Mutating a 90-residue minibinder against a Planctomycetaceae protein

The target is the methylated-DNA-[protein]-cysteine S-methyltransferase DNA binding domain-containing protein from Planctomycetaceae.

Target sequence: MASTRADALAEVIFSLKRADKLATHNEAAAKCGFKPGAGSKALLTALNAVRRDWPHLQWYRIVGNEGNVPAESEQAGLLEGAGVELAPSPSNPAELIIVDQERWLSTTVTATVS

Starting binder: MDEREFIVEKFDEVEEIFEMFENGRINREEMVVDLRFLLRILERRFGVRRRSRRMFERLDERLYLFKEGDEVDIEELREEFRELKEALMQ

The two are predicted to dock like this:
Amino acid sequence: MASTRADALAEVIFSLKRADKLATHNEAAAKCGFKPGAGSKALLTALNAVRRDWPHLQWYRIVGNEGNVPAESEQAGLLEGAGVELAPSPSNPAELIIVDQERWLSTTVTATVS
Amino acid sequence: MDEREFIVEKFDEVEEIFEMFENGRINREEMVVDLRFLLRILERRFGVRRRSRRMFERLDERLYLFKEGDEVDIEELREEFRELKEALMQ
């Protein structure tokens, strides 16, 4: 019933909605307590659980690590509907890239060492 | 995360949701969805405590009535969340 990783991801998505921000897979995984390099399958499994258990959360706020999403995807349509401008990826024709990443991507703190 | 810090964080989010509703930034349905999310996260962590179990059940019912358009007093609902916070902080 209760999935610790899915609950943590749901909280991340909830916070992103309130801030009107997006997060990369890596940032979301780190905030959920996934080990570095745990793989996108674990995060995708948690995302599927969030979509099932909290259908009103905006799962689409978790985007690719380069600010990318698949072209012609449900996610791309939802992002555009939320006001996020997307443009074709210059390096991958199957993908779109968030145009204003400074506005939309939450600030990463991976460079902070303590 | 420290249990106390977790509780404070979640109830700060509850207060923000009430403020957003009062300022017109979210509607009734959005407020209920967000508050029920937070209530469920808190219940999953603290709901086995006998002291607070009835408070979770009451708040869930009050949110349901509010969602259905019943005349639930917003300030009373807000105060009930504060009472839950105090119970969890003990």

All structures and binding outcomes here are computed predictions, not laboratory measurements.

1. With I17W in place, the binder is predicted to fall far below the starting design. Ile17, on binder helix 1, only grazes the target's Phe14, and with tryptophan there the complex cannot be modelled reliably. The indole may be too bulky for this spot. The starting design remains the current lead.

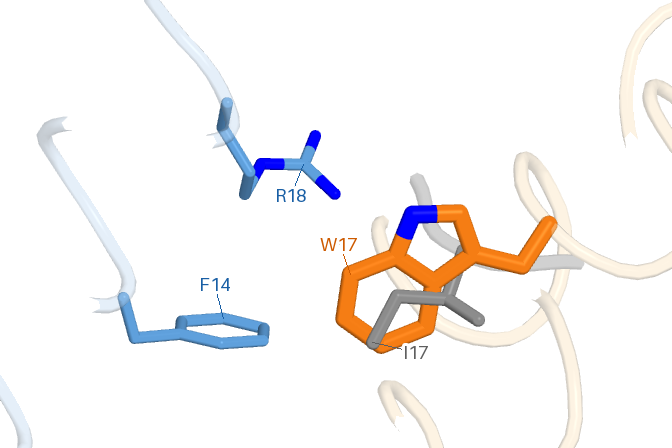
I17W beside target Phe14 and Arg18, with the old side chain in gray, the new one in orange and target residues in blue. In every panel, a dashed line is a polar contact in that particular model; the discussion ignores those that don't recur across predictions.

2. The E16N+F37W pair sharply reduces predicted affinity. In the current lead, Glu16 on helix 1 forms a salt bridge with target Arg18, while Phe37 on helix 2 nestles among target Ala10, Glu11, Phe14, Trp54 and Leu57. No dependable binding mode emerges for the variant. The lost charge, the larger ring or both could be responsible, and neither mutation is kept.

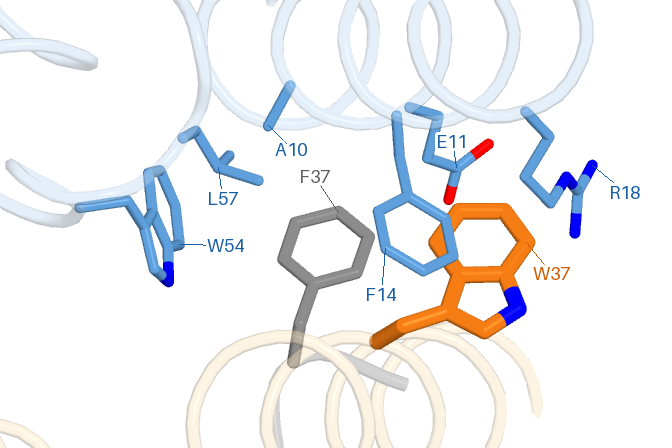
F37W with target Ala10, Glu11, Phe14, Arg18, Trp54 and Leu57.

3. For R44K, the predicted change in binding is essentially nil. Arg44 on binder helix 2 lies against target Ala2, Asp7 and Trp54 and forms a salt bridge with Asp7. Lysine keeps only the packing and salt bridge with Asp7, which suggests that the positive charge matters more than arginine's wider reach. The current lead keeps Arg44.

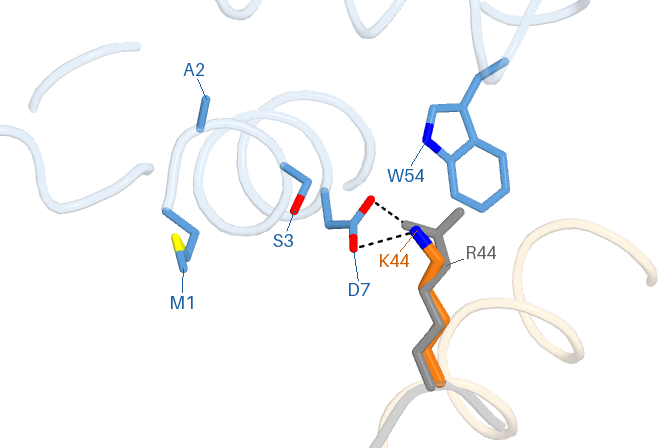
R44K near target Met1, Ala2, Ser3, Asp7 and Trp54.

4. With F6Y in place, the binder is predicted to outperform the current lead by a wide margin. Phe6 on helix 1 hardly reaches target Glu11, whereas tyrosine rests against it and makes a hydrogen bond. The added hydroxyl is a good donor for a carboxylate, and it probably turns a marginal contact into a useful one while preserving the ring. This variant becomes the current lead.

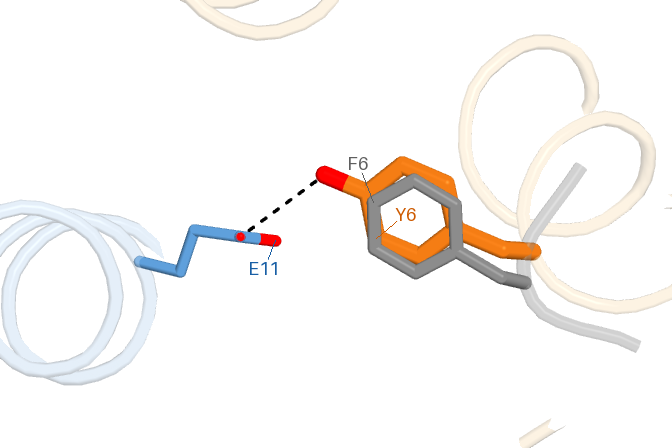
F6Y next to target Glu11.

5. The R40H mutation is about neutral for predicted affinity. At this helix 2 position, arginine and histidine both lean on target Trp54, so either flat group seems able to cover the indole. Nearby, the binder's Arg44 trades packing against target Ala2 for Asp7. The mutation is not carried forward.

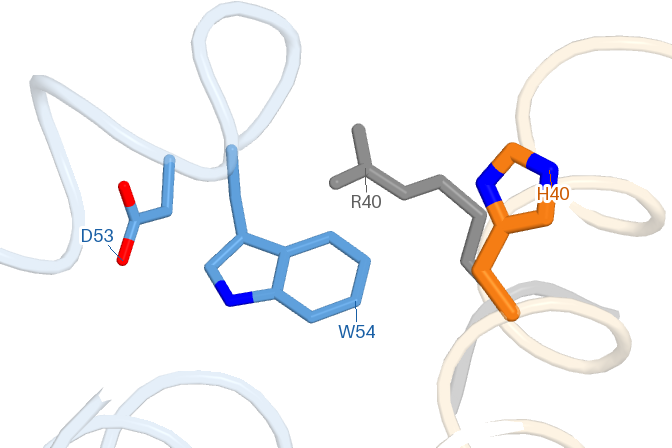
R40H beside target Asp53 and Trp54.

6. For R40P+I41L, the computed result is a large decrease in binding. In the current lead, Arg40 contacts target Trp54, and its helix 2 neighbour Ile41 sits against target Asp7, Glu11 and Trp54. The variant has no trustworthy placement on the target. Proline lacks the backbone NH a helix needs, making it the natural suspect, but leucine's different branching could also contribute. Both are dropped.

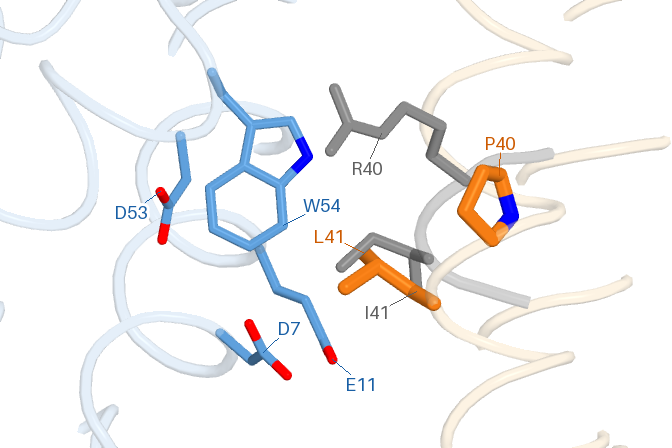
R40P+I41L with target Asp7, Glu11, Asp53 and Trp54.

7. With V33G in place, the binder is expected to do far worse than the current lead. Valine and glycine at this helix 2 position both just brush target His56, and the only loss elsewhere is binder Arg44's contact with target Ala2. The contacts do not explain so large a drop, though glycine's flexibility may destabilize the helix. Val33 stays.

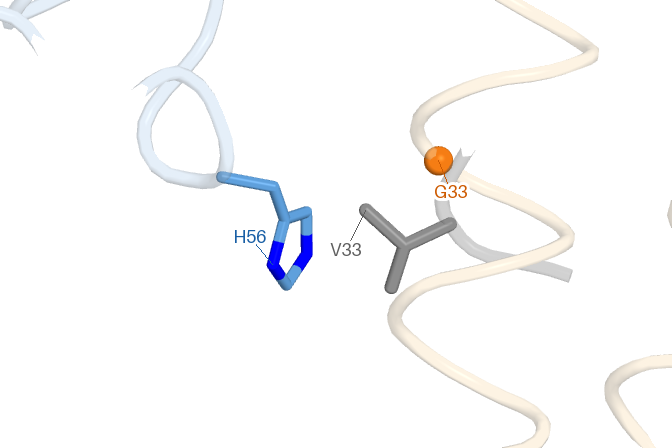
V33G near target His56.

8. The E13D+M20E pair enhances predicted affinity. On binder helix 1, Glu13 packs against target Arg18 and pairs with its charge, while the shorter Asp13 only skims target Phe14. Met20 has no consistent partner, but Glu20 takes up a salt bridge with Arg18. The binder's Arg44 also gains packing against target Asp7. Position 20 may offer a better approach to Arg18, although neither mutation is tested alone. Both join F6Y in the current lead.

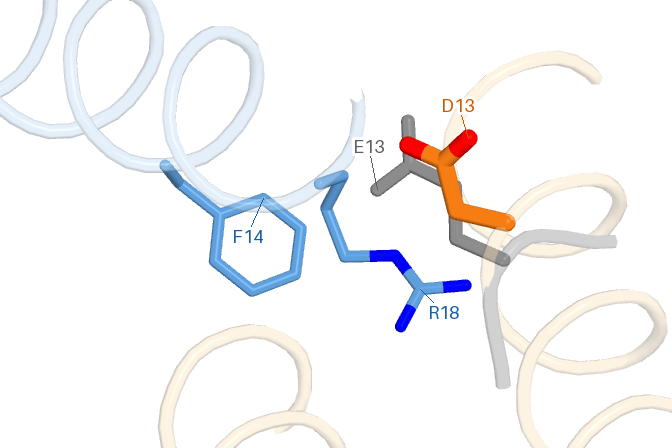
E13D with target Phe14 and Arg18.

9. For V33G on this updated lead, the predicted change in binding is a steep decrease. The binder's Val33 only grazes target Lys17, while Gly33 makes a backbone hydrogen bond to target His56 and the binder shifts position. Its Asp13 gains packing against target Phe14, but Ile17 comes away from target Arg18, and Ile41 from target Asp7 and Trp54. The new contacts apparently cannot repay the lost packing, and the variant is set aside.

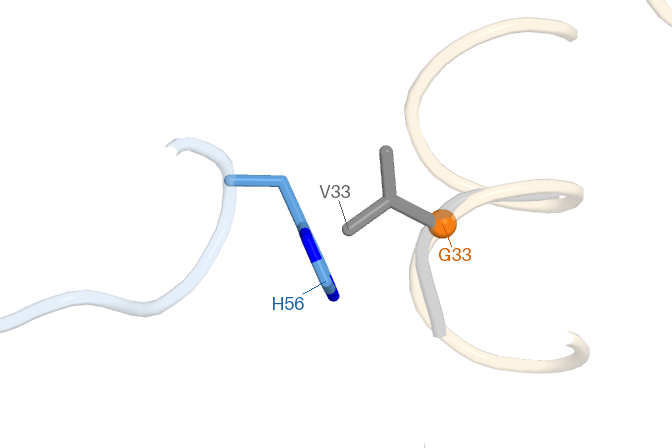
V33G near target His56, with the old binder laid onto the new pose.

10. With V33G+R44K in place, the binder is predicted to trail the current lead badly. Gly33 again bonds through its backbone to target His56, and binder Ile17 and Ile41 lose the same packing as in variant 9. Lys44 holds the salt bridge to target Asp7 but lacks arginine's packing against Asp7 and Trp54. V33G alone already causes a large drop, so lysine need not be to blame. Neither is kept.

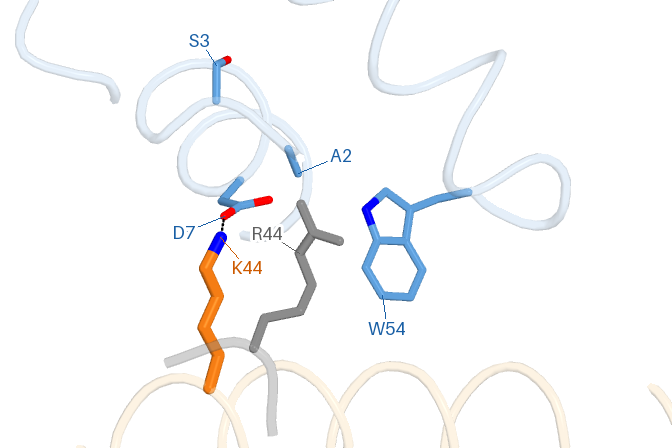
R44K with target Ala2, Ser3, Asp7 and Trp54.

11. The E20K mutation reduces predicted affinity. It replaces the salt bridge to target Arg18 with a positive charge close to that arginine. The binder's Asp13 steps in to pair with Arg18, but its Ile17 loses packing there and its Asp34 loses a salt bridge to the same residue. Charge repulsion is the likely cause, and the current lead retains Glu20.

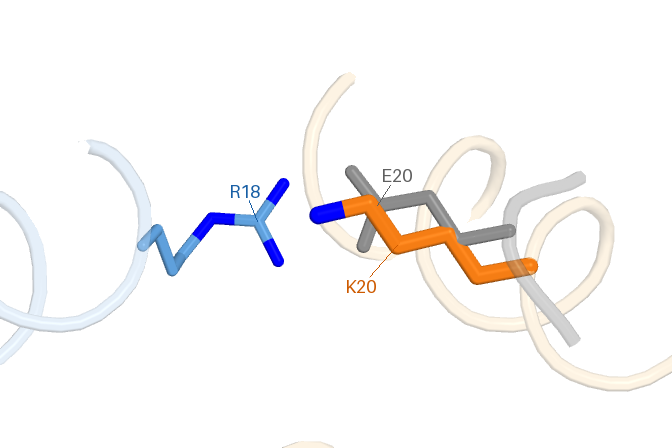
E20K next to target Arg18.

12. For I17F+R40Y, modelled binding decreases. Phe17 keeps isoleucine's contact with target Arg18 and adds Phe14. Tyr40 stays on target Trp54 and adds packing and a hydrogen bond to Asp7. Binder Lys10 and Val33 also gain packing, against target Glu11 and His56 respectively. However, binder Asp34 loses its salt bridge to Arg18, and Ile41 leaves Asp7 and Trp54. The rings may displace better contacts than they create, and the pair is discarded.

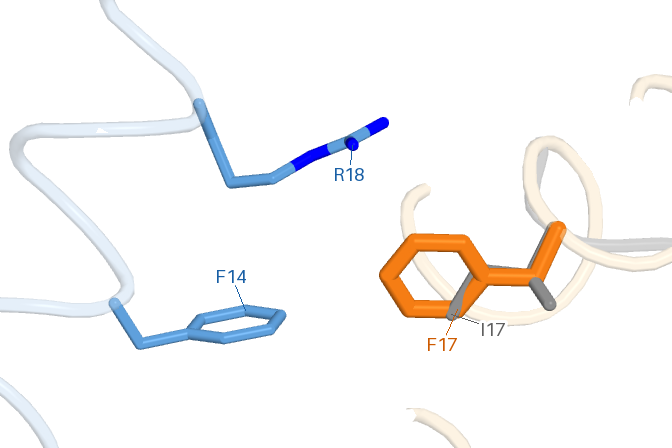
I17F with target Phe14 and Arg18, the old binder laid onto the new pose.

13. With I17W+R44Q in place, the binder is predicted to fall far short of the current lead, and no reliable complex emerges. The mutations replace Ile17, which rests on target Arg18, and remove the charge that pairs binder Arg44 with target Asp7. I17W alone has a similar effect on the starting design, so it may suffice here, while glutamine's share is unknown. Both are dropped.

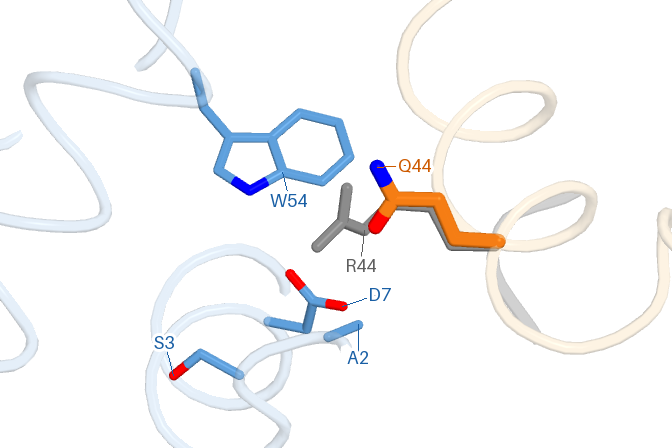
R44Q near target Ala2, Ser3, Asp7 and Trp54, with the variant laid onto the earlier design's pose.

14. The F37Y mutation lowers predicted affinity. Tyrosine still packs against target Ala10, Phe14, Trp54 and Leu57, and it hydrogen bonds to the backbone of Ala10 and Glu11. It gives up packing against Glu11, though, and binder Ile41 and Arg44 both lose packing against target Asp7. Fitting a hydroxyl into this largely nonpolar site probably nudges helix 2 out of its best fit. Phe37 stays.

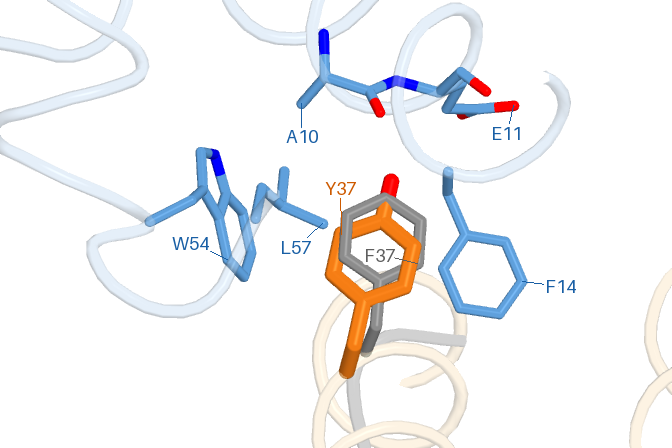
F37Y among target Ala10, Glu11, Phe14, Trp54 and Leu57.

15. For V33F+L38I, the predicted change in binding is a decrease. Where Val33 scarcely meets target Lys17, Phe33 lies against target His56 and Leu57. At position 38, also on binder helix 2, leucine and isoleucine both contact target Phe14. These contacts offer no clear reason for the decline, and the two mutations cannot be separated. The current lead is unchanged.

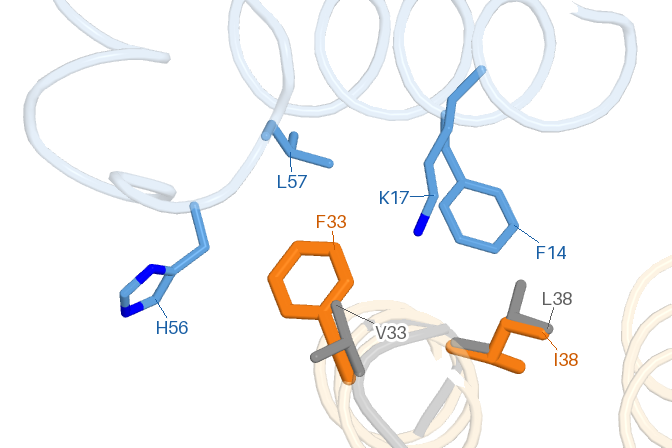
V33F+L38I with target Phe14, Lys17, His56 and Leu57.

16. With F37W+R44K in place, the binder is expected to perform far below the current lead. Trp37 keeps phenylalanine's partners and reaches target His56, as does binder Val33. Meanwhile, Lys44 retains only the salt bridge to target Asp7, binder Ile17 leaves target Arg18, and binder Ile41 leaves target Asp7 and Trp54. The larger ring may wedge the surfaces apart, which would fit variant 2, but R44K is shown to be neutral only in the starting design. Neither is adopted.

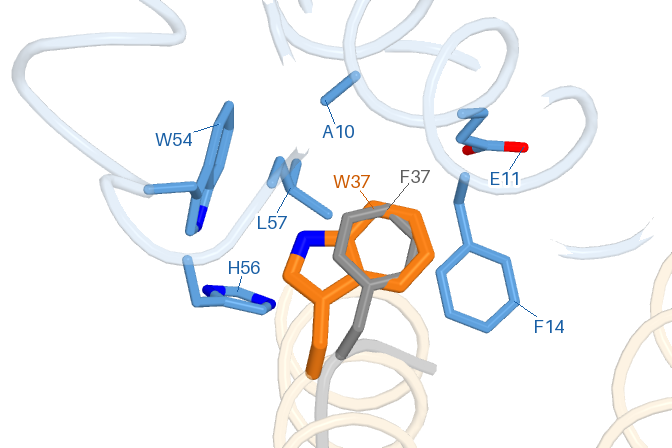
F37W among target Ala10, Glu11, Phe14, Trp54, His56 and Leu57.

17. The R44D mutation weakens predicted affinity. Arg44 forms a salt bridge with target Asp7 and lies against it and Trp54, whereas aspartate finds no lasting contact. The binder's Ile41 also loses touch with Asp7. A short, negative side chain presumably cannot pair with this acidic site as arginine or lysine can. Arg44 is retained.

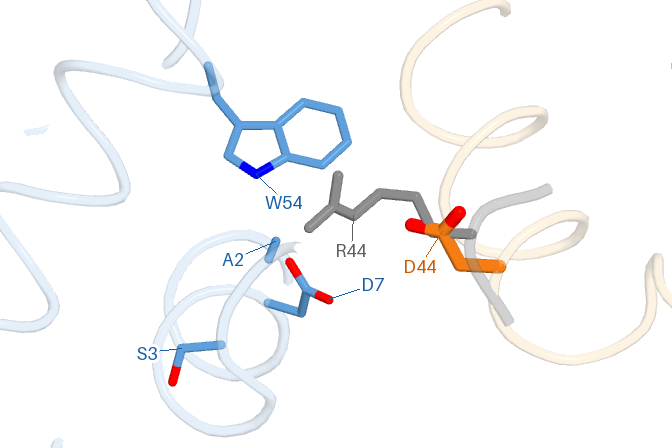
R44D near target Ala2, Ser3, Asp7 and Trp54.

The best design overall is variant 8, which carries F6Y+E13D+M20E. It is predicted to bind far better than the starting design, and its interface is modelled with confidence.

Final binder: MDEREYIVEKFDDVEEIFEEFENGRINREEMVVDLRFLLRILERRFGVRRRSRRMFERLDERLYLFKEGDEVDIEELREEFRELKEALMQ

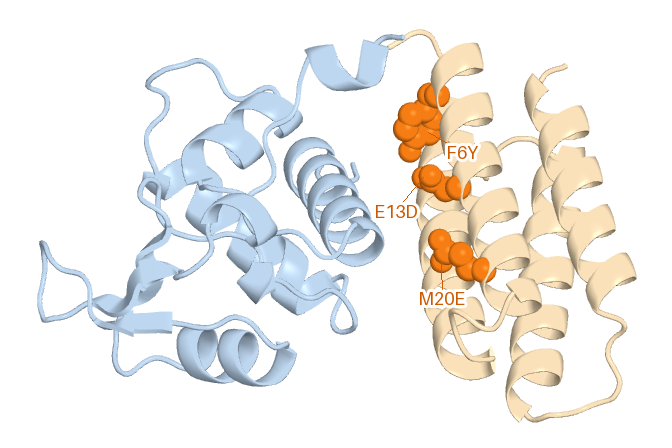
The whole final complex, with the target in pale blue, the binder in pale orange and the side chains changed by F6Y+E13D+M20E as orange spheres.

For this target, the predictions favor a closely fitted hydrophobic centre on binder helix 2. Phe37 sits among target Ala10, Glu11, Phe14, Trp54 and Leu57, flanked by Leu38 on target Phe14 and Ile41 on target Asp7, Glu11 and Trp54. Binder position 40 covers Trp54 about equally well with arginine or histidine, and position 33 does best with valine despite its light contact.

Around that centre, they favor polar partners for the target's charges. Target Glu11 takes a hydrogen bond from binder Tyr6, the clearest single gain, and a salt bridge from Lys10. Target Arg18 pairs with the binder's acidic Glu20 and Asp34 and rests against its Ile17, while Asp34 also pairs with target Lys17. Target Asp7 calls for a positive side chain at binder position 44.

The predictions argue against charge reversal at binder positions 20 and 44, glycine at 33, tryptophan at 17 and tyrosine at 37. Tryptophan at 37 and proline at 40 also look unfavorable, though each appears only alongside another mutation. Added bulk or an extra hydrogen bond tends not to pay when it costs existing packing, especially that of the binder's Ile41.